# Editing a minibinder against a DUF302 domain-containing protein

A protein surface that mixes polar and nonpolar groups sets a binder two jobs at once. Covering the nonpolar parts takes a close fit in shape, while any amide or charge stripped of its water needs a new partner in return. That was the problem posed by this site, built from helices, strands and loops of a DUF302 domain-containing protein from Pseudomonadota.

Target sequence: MKKIILAAAMLLTTLPGWAGSPGIYEKTIPGELETTYNSIHNNLENNGFYVIFEPNIGKNLDGMATRFGKDYNLNKLEDIRSMVFCNAAFANRLSNLDPAALALCPLHITLIQKAGQTTVLFVKPSMVAQGSPAQAVAREIETEVVKSIEAASK

The starting point was a helical minibinder of 64 residues.

Starting sequence: SVVRFYYRQLSPEQQRQFIRQYNNYNQFYGRPEGDEASFLEFLRTPEGDRFFRERYRRRFGRDI

This is the structural model for those sequences.
Amino acid sequence: MKKIILAAAMLLTTLPGWAGSPGIYEKTIPGELETTYNSIHNNLENNGFYVIFEPNIGKNLDGMATRFGKDYNLNKLEDIRSMVFCNAAFANRLSNLDPAALALCPLHITLIQKAGQTTVLFVKPSMVAQGSPAQAVAREIETEVVKSIEAASK
Amino acid sequence: SVVRFYYRQLSPEQQRQFIRQYNNYNQFYGRPEGDEASFLEFLRTPEGDRFFRERYRRRFGRDI
């Protein structure tokens, strides 16, 4: 009866070990972070962006491990790296339509490494700019960034 | 120069991709768009040498 259907549904789920949200683009790509990172960096710069800053979040947090004690890195992430990037033409178009949309600038993505997989995280500009005259431009930016990320899975 | 030698060994498509990256960089710093001749002169500078070596390593997985 209904109980057989519930058992089959439970066999289909694998959990990534963290939540998510509709405002966060998330893509998991098998392999080492360095490979995916360098591919996305190149793809972004082929798609009109320039990478201006590359924080090593994992290294910064590792330097705080003693201070954080048993609260340090409870999800056992193996690496955390970010790229901060811009496109001046997009920034100018956002600003002209809605100066508040400059809160999206500069753009960034974060990569996390765990269990032989790299997960790419990106705040969706179209969700941030919802209700703004700049939303169409924000969606354009989102499309180009997602394209650069998705190309790394090939 | 070493970086110009390596650039000239690239395929035409790879060369075009480096020119695109060069012009995204120029746009960010408020510089005029450049062609291949402009890029080859850029590669003679320390700034251009660093620009090319970093992107070469990321694309090909090895240093010059």

Nothing here was measured, as all structures and changes in binding were computed. A script chose the edits, and each variant was made from and compared with the best design so far, which I call the working design. Edits always refer to binder residues. The starting design could not be placed on the target with confidence.

## Q21Y+N24Y+R55L

With Q21Y+N24Y+R55L, the binder was predicted to grip the target worse. Two amides on binder helix 2 became bulky aromatics, and a positive charge on helix 4 became a hydrophobic leucine. Such swaps can pay when there is a nonpolar surface with room to receive them. Neither design had a reliable placement, however, so there were no contacts to explain the loss. The start remained the working design.

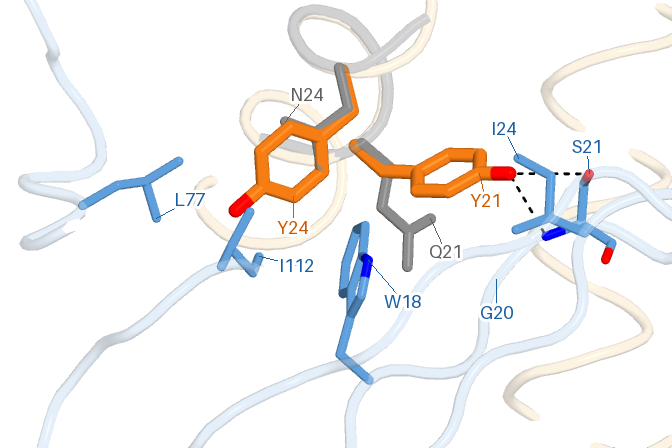
N24Y and Q21Y near target W18, I24, L77 and I112, with the old binder laid onto the new pose; in all close-ups, old side chains are gray, new ones orange and target residues blue. Only one of the repeated predictions is pictured each time, with dashes for its possible hydrogen bonds; only those that persist from model to model count as bonds in the text.

## Q17N+Q21H+N24W

The predicted effect of Q17N+Q21H+N24W on binding was unfavorable. All three edits fell on binder helix 2, shortening one amide, turning another into an imidazole and putting the largest side chain at position 24. The binding mode stayed uncertain, which left no basis for singling out any of them, and the variant was dropped.

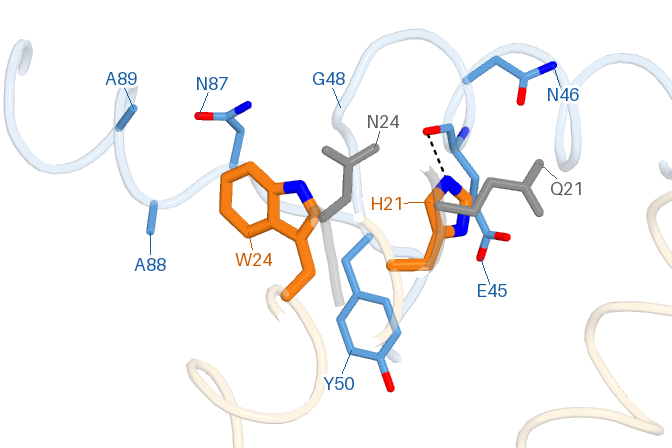
N24W and Q21H with target E45, N46, G48, Y50 and N87.

## Q21R+Q27I+F28Q

Modelled binding deteriorated after Q21R+Q27I+F28Q. Helix 2 gained a positive charge at 21, became nonpolar at 27 and traded its aromatic ring at 28 for an amide. This rearranged the polar and greasy groups along the helix without yielding a trustworthy complex, so the cause of the decline was unclear. None of the edits was kept.

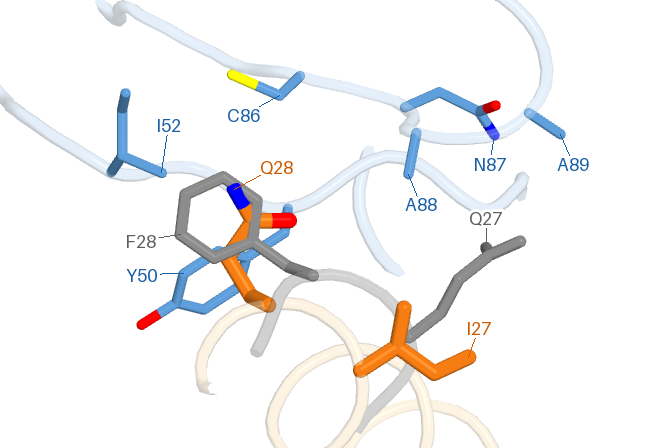
F28Q and Q27I with target Y50, I52, C86, N87 and A88.

## R55I+R59Y

The computed outcome of R55I+R59Y was a loss of binding to the target. Two arginines a turn apart on binder helix 4 gave way to uncharged, more hydrophobic residues, removing any chance of salt bridges from those positions. With no dependable pose before or after, I could not tell whether that was what mattered. Both arginines stayed in the working design.

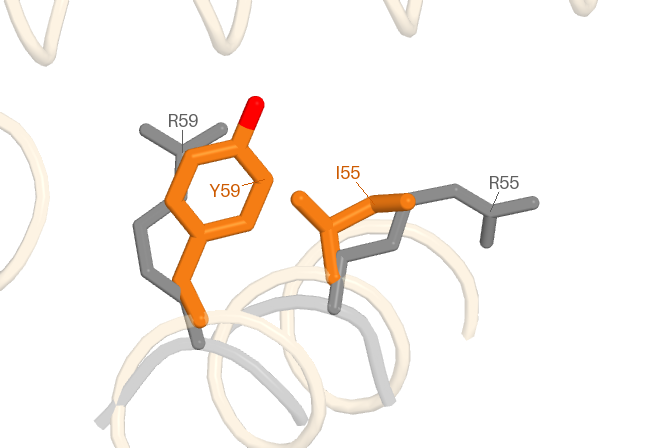
R59Y and R55I, with the old binder laid onto the new pose and no target residue close enough to draw.

## Q21D+R55A+R58K

The Q21D+R55A+R58K variant was expected to hold the target less well. It added an acid to helix 2, while on helix 4 it cut one arginine back to alanine and swapped another for lysine. The binder became less positive overall, but again the model offered no credible interface to interpret. The starting sequence was retained.

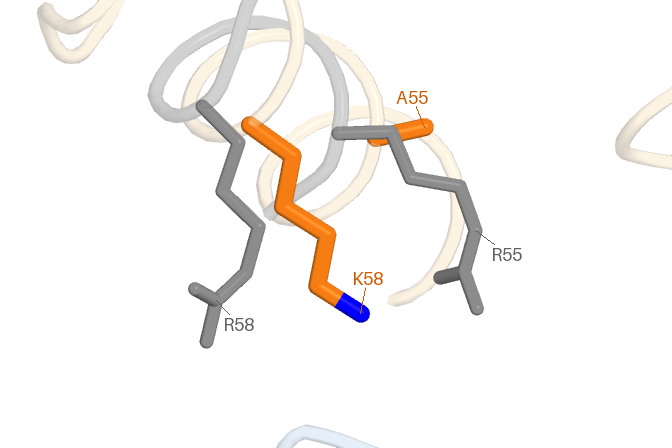
R58K and R55A, with the old binder laid onto the new pose and no target residue near enough to appear.

## N24A

The predicted effect of N24A was strongly favorable. The binder now had a well-defined position, with A24 on helix 2 resting against target G48, in a loop, and Y50, on a strand.

Glycine has no side chain, so a helix can approach it very closely if the facing residue is also small. I inferred that alanine allowed this approach, whereas asparagine was too large or too polar to bury there. Alanine also favors helix formation more than asparagine does. A need for a small residue would fit the earlier tyrosine and tryptophan variants, although both carried other edits. The N24A variant became the working design.

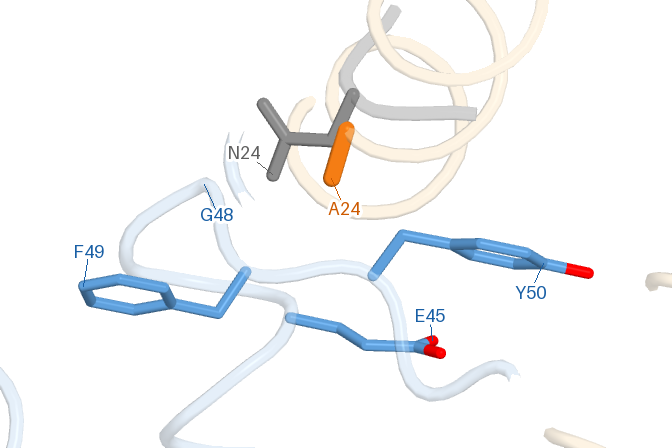
N24A with target E45, G48, F49 and Y50.

## Y29R+R59E

After Y29R+R59E, predicted binding declined. Binder Y29 had lain against target Y50, and the arginine replacing it found no lasting partner. On helix 4, R59 had only grazed target N42, whereas E59 formed a hydrogen bond to it. Elsewhere, binder A24 picked up contact with target E45, but binder Q21 lost its hydrogen bond to N42.

Target N42 had in effect exchanged one partner for another while Y50 lost an aromatic neighbor, which plausibly added up to a net cost. A new hydrogen bond has to be weighed against whatever disappears with it. The variant was set aside.

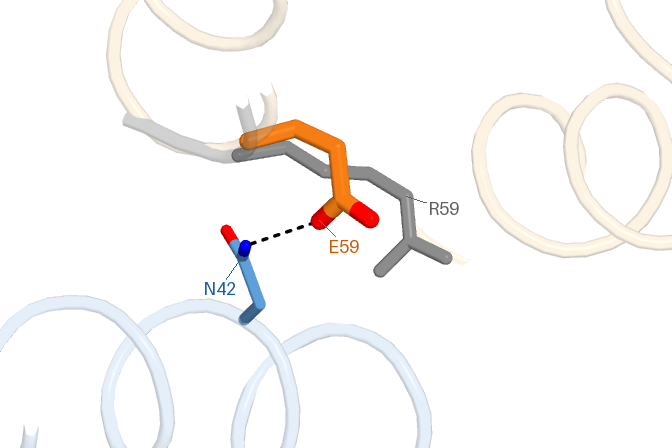
R59E with target N42.

## Y29N+R55H+R58N

The modelled result of Y29N+R55H+R58N was a large loss of binding. In the working design, binder Y29 touched target Y50 and binder R55 formed a salt bridge with target E45. Binder R58 lay along target N38 and H41, hydrogen bonding to both, and paired with target E54.

The variant could no longer be positioned reliably. Asparagine and histidine lack arginine's reach and dependable positive charge, so both salt bridges were probably forfeited along with the ring contact. The share of each edit was unknown, and none was carried forward.

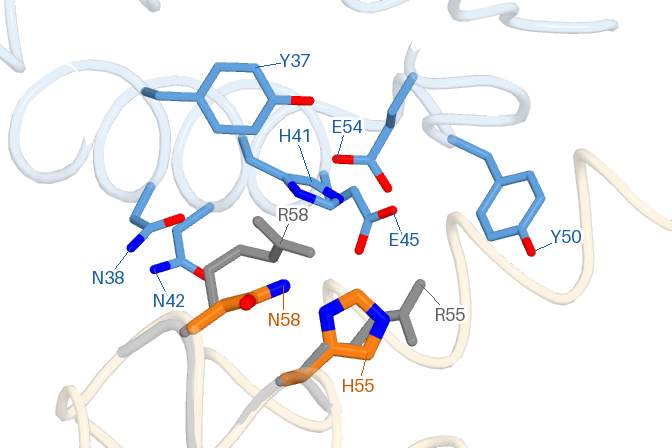
R58N and R55H near target N38, H41, E45 and E54, with the variant laid onto the earlier design's pose.

## R20K+Y22F+Y25F

With R20K+Y22F+Y25F, the binder gripped the target better in the prediction. These conservative helix 2 edits left their contacts as they were. Binder K20 leaned on target N46 as the arginine had, F25 met target Y50 as the tyrosine had, and position 22 made no persistent contact with either side chain.

The contacts therefore did not explain the gain. Removing hydroxyls may have made the rings cheaper to bury, at the interface or within the binder, but no edit was tested alone. All three entered the working design.

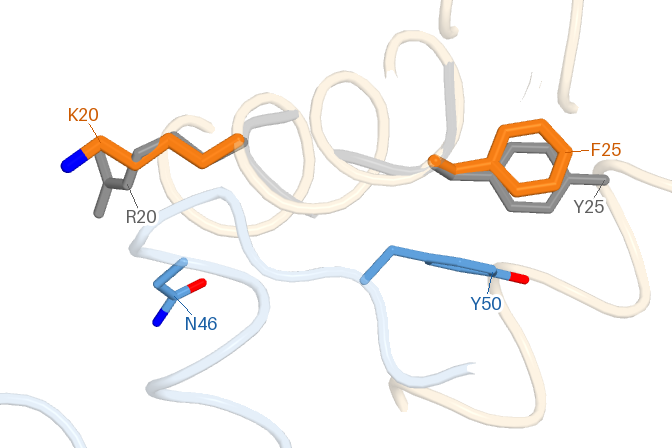
R20K and Y25F with target N46 and Y50.

## A24P+F25Y+Q27Y

The computed effect of A24P+F25Y+Q27Y was strongly unfavorable, and the binding mode became uncertain. Beforehand, binder A24 had nestled against target E45, G48 and Y50, with F25 also on Y50. Binder Q27 had hydrogen bonded to target N87 and touched A88.

Proline lacks the backbone NH that a helix needs, so it may have distorted helix 2 just where it came closest to the target. Tyrosine at 27 would also struggle to reproduce the geometry of the glutamine's hydrogen bond. F25Y seemed the least likely cause, since it restored a residue present in an earlier well-placed design. The working design was unchanged.

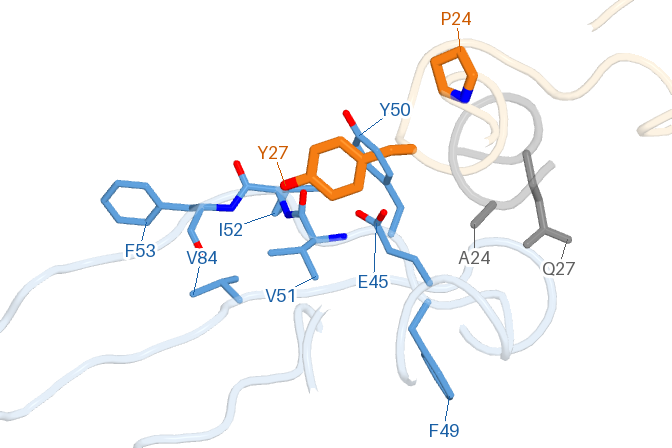
Q27Y and A24P near target E45, F49, Y50 and I52, with the variant laid onto the earlier design's pose.

## Q17N+F28Y+R59K

Predicted binding improved after Q17N+F28Y+R59K. Binder N17 kept the contact with target N46, and K59 brushed target N42 as lightly as the arginine had. Binder Y28 covered the same patch as the phenylalanine, formed by target strand residues Y50, I52 and C86.

That largely nonpolar patch appeared to suit an aromatic ring with or without a hydroxyl. No new partner accounted for the improvement, and I could not assign it to one edit. All three were kept, including Q17N, which had earlier been part of a discarded variant.

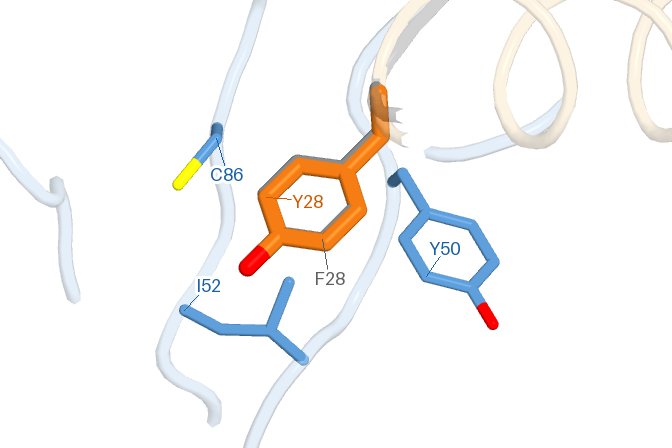
F28Y with target Y50, I52 and C86.

## R55W

R55W led to a large predicted loss of binding. Binder R55 had formed the salt bridge from helix 4 to target E45, and with tryptophan there the complex was no longer modelled with confidence.

As a single edit, this showed directly that the position mattered. An indole cannot balance a carboxylate's charge, and its rigid bulk may also have fitted poorly. The earlier leucine, isoleucine, alanine and histidine variants were consistent with a need for positive charge, though each included other edits. R55 was retained.

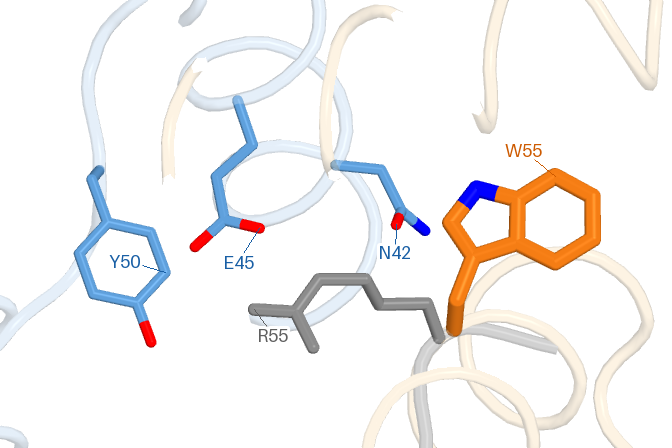
R55W with target N42, E45 and Y50.

## R58E

With R58E, the binder was predicted to grip the target far worse. In this working design, binder R58 stretched along target N38 and H41 and hydrogen bonded to H41. The glutamate variant had no reliable pose.

Glutamate is shorter and normally cannot donate hydrogen bonds from its side chain. It also put a negative charge near target E54, which the arginine had paired with in an earlier model, so repulsion probably added to the lost contacts. The edit was rejected.

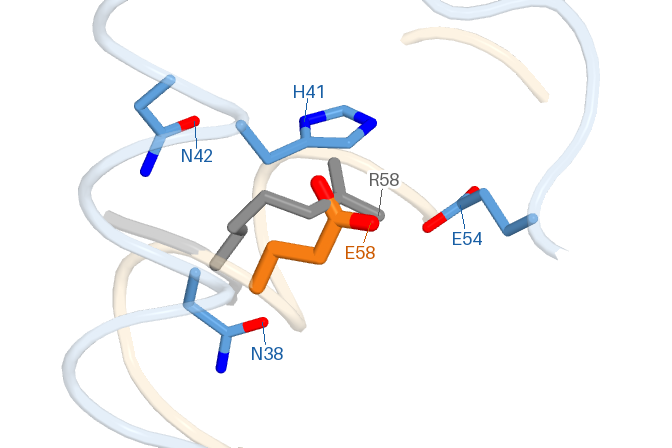
R58E with target N38, H41, N42 and E54.

## Y29F+E54D

The modelled effect of Y29F+E54D was favorable. Binder F29 stayed against target Y50, suggesting that the ring supplied this contact and the hydroxyl was dispensable. Binder position 54, on helix 4, had no sustained target contact as either glutamate or aspartate.

The visible change was at binder R58, which regained its hydrogen bond to target N38 and its salt bridge to the target's own E54. Shortening the binder's acid, a turn away from R58, might have freed the arginine to face the target, but the paired edits left that unproven. Both joined the working design.

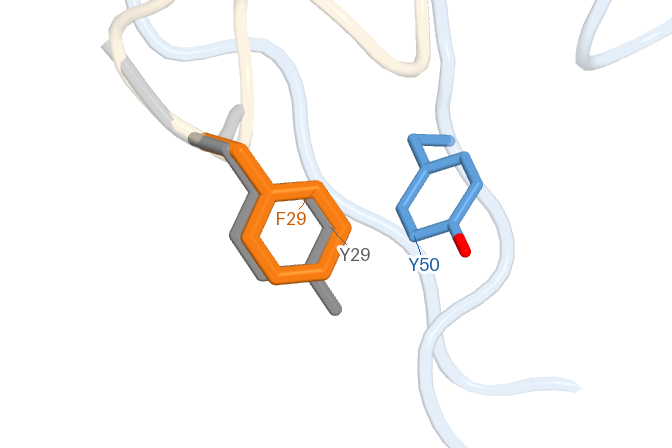
Y29F with target Y50.

## K20L+F29W

Computed binding deteriorated after K20L+F29W. Binder L20 still touched target N46, as the lysine had, but W29 made only glancing contact with target Y50, where the phenylalanine had sat snugly.

The larger indole presumably could not settle into the space that suited a six-membered ring. Leucine also removed a charge beside a polar part of the target, which may have contributed. The working design kept K20 and F29.

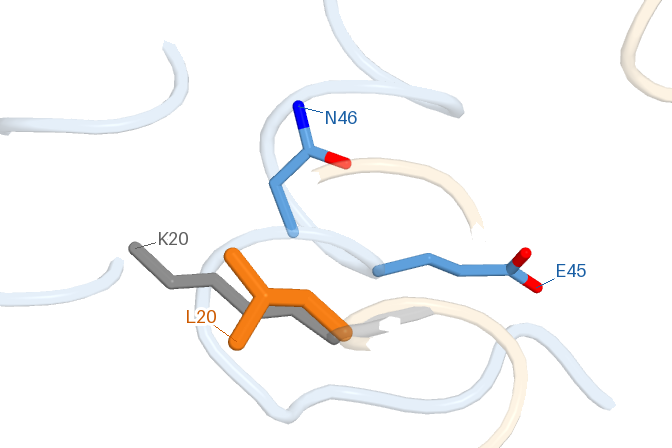
K20L with target E45 and N46.

## Q21Y+A24F+R58G

The predicted outcome of Q21Y+A24F+R58G was a large loss of binding, with no convincing placement left. Binder Q21 had hydrogen bonded to target N42 and N46 while lying against E45 and N46. Binder A24 had fitted against target E45, G48 and Y50, and R58 had engaged target N38, H41 and E54.

Each edit had a plausible cost. Tyrosine lacked the amide that could both donate and accept, phenylalanine probably crowded the close approach at G48, and glycine removed the arginine's side chain while loosening the helix. Their effects could not be separated, and the variant was discarded.

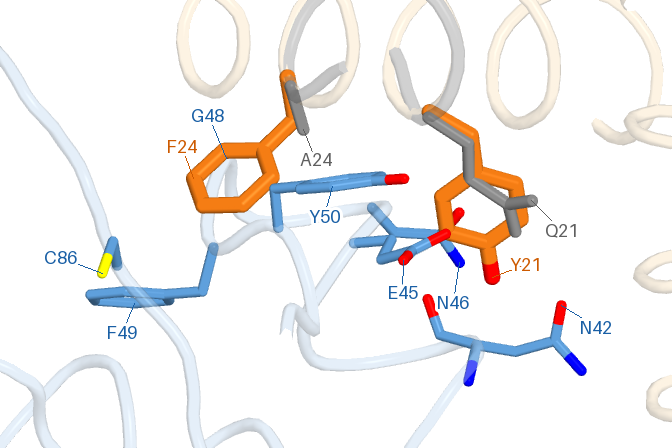
Q21Y and A24F near target N42, E45, N46, G48 and Y50, with the variant laid onto the earlier design's pose.

## The resulting design

The best design overall carried Q17N+R20K+Y22F+N24A+Y25F+F28Y+Y29F+E54D+R59K. It was predicted to bind far better than the start and had a confidently modelled interface.

Final sequence: SVVRFYYRQLSPEQQRNFIKQFNAFNQYFGRPEGDEASFLEFLRTPEGDRFFRDRYRRKFGRDI

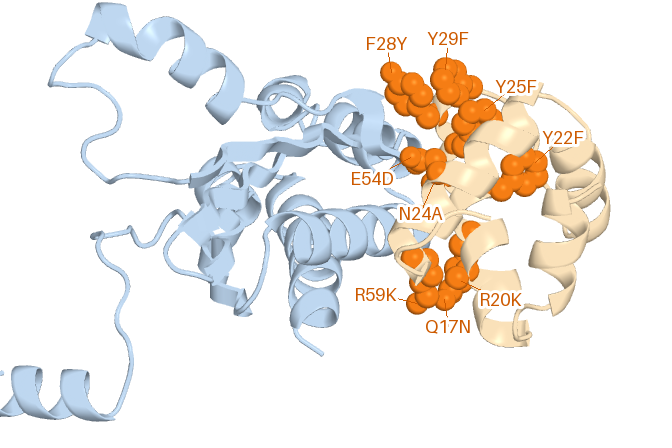
The whole final complex, with the target pale blue, the binder pale orange and side chains that differ from the start as orange spheres.

## What this target wants from a binder

The predictions favored a small, helix-compatible residue at binder position 24, facing target G48 and Y50, where alanine alone gave a large gain. Around it they favored aromatic rings, with F25 and F29 against target Y50 and Y28 across Y50, I52 and C86. The particular choice between phenylalanine and tyrosine was less certain, because those edits came in groups.

At the polar margins, the favored models used binder Q21 to hydrogen bond with target N42 and N46, and Q27 with target N87, while N17 and K20 flanked N46. On helix 4 they called for long, positive side chains, R55 for target E45 and R58 for target N38, H41 and E54.

The predictions argued most clearly against tryptophan at binder position 55 and an acid at 58. On evidence from combined edits, they also disfavored bulk or proline at 24, replacing the glutamines at 21 and 27, losing the ring at 28, and polar residues or tryptophan at 29.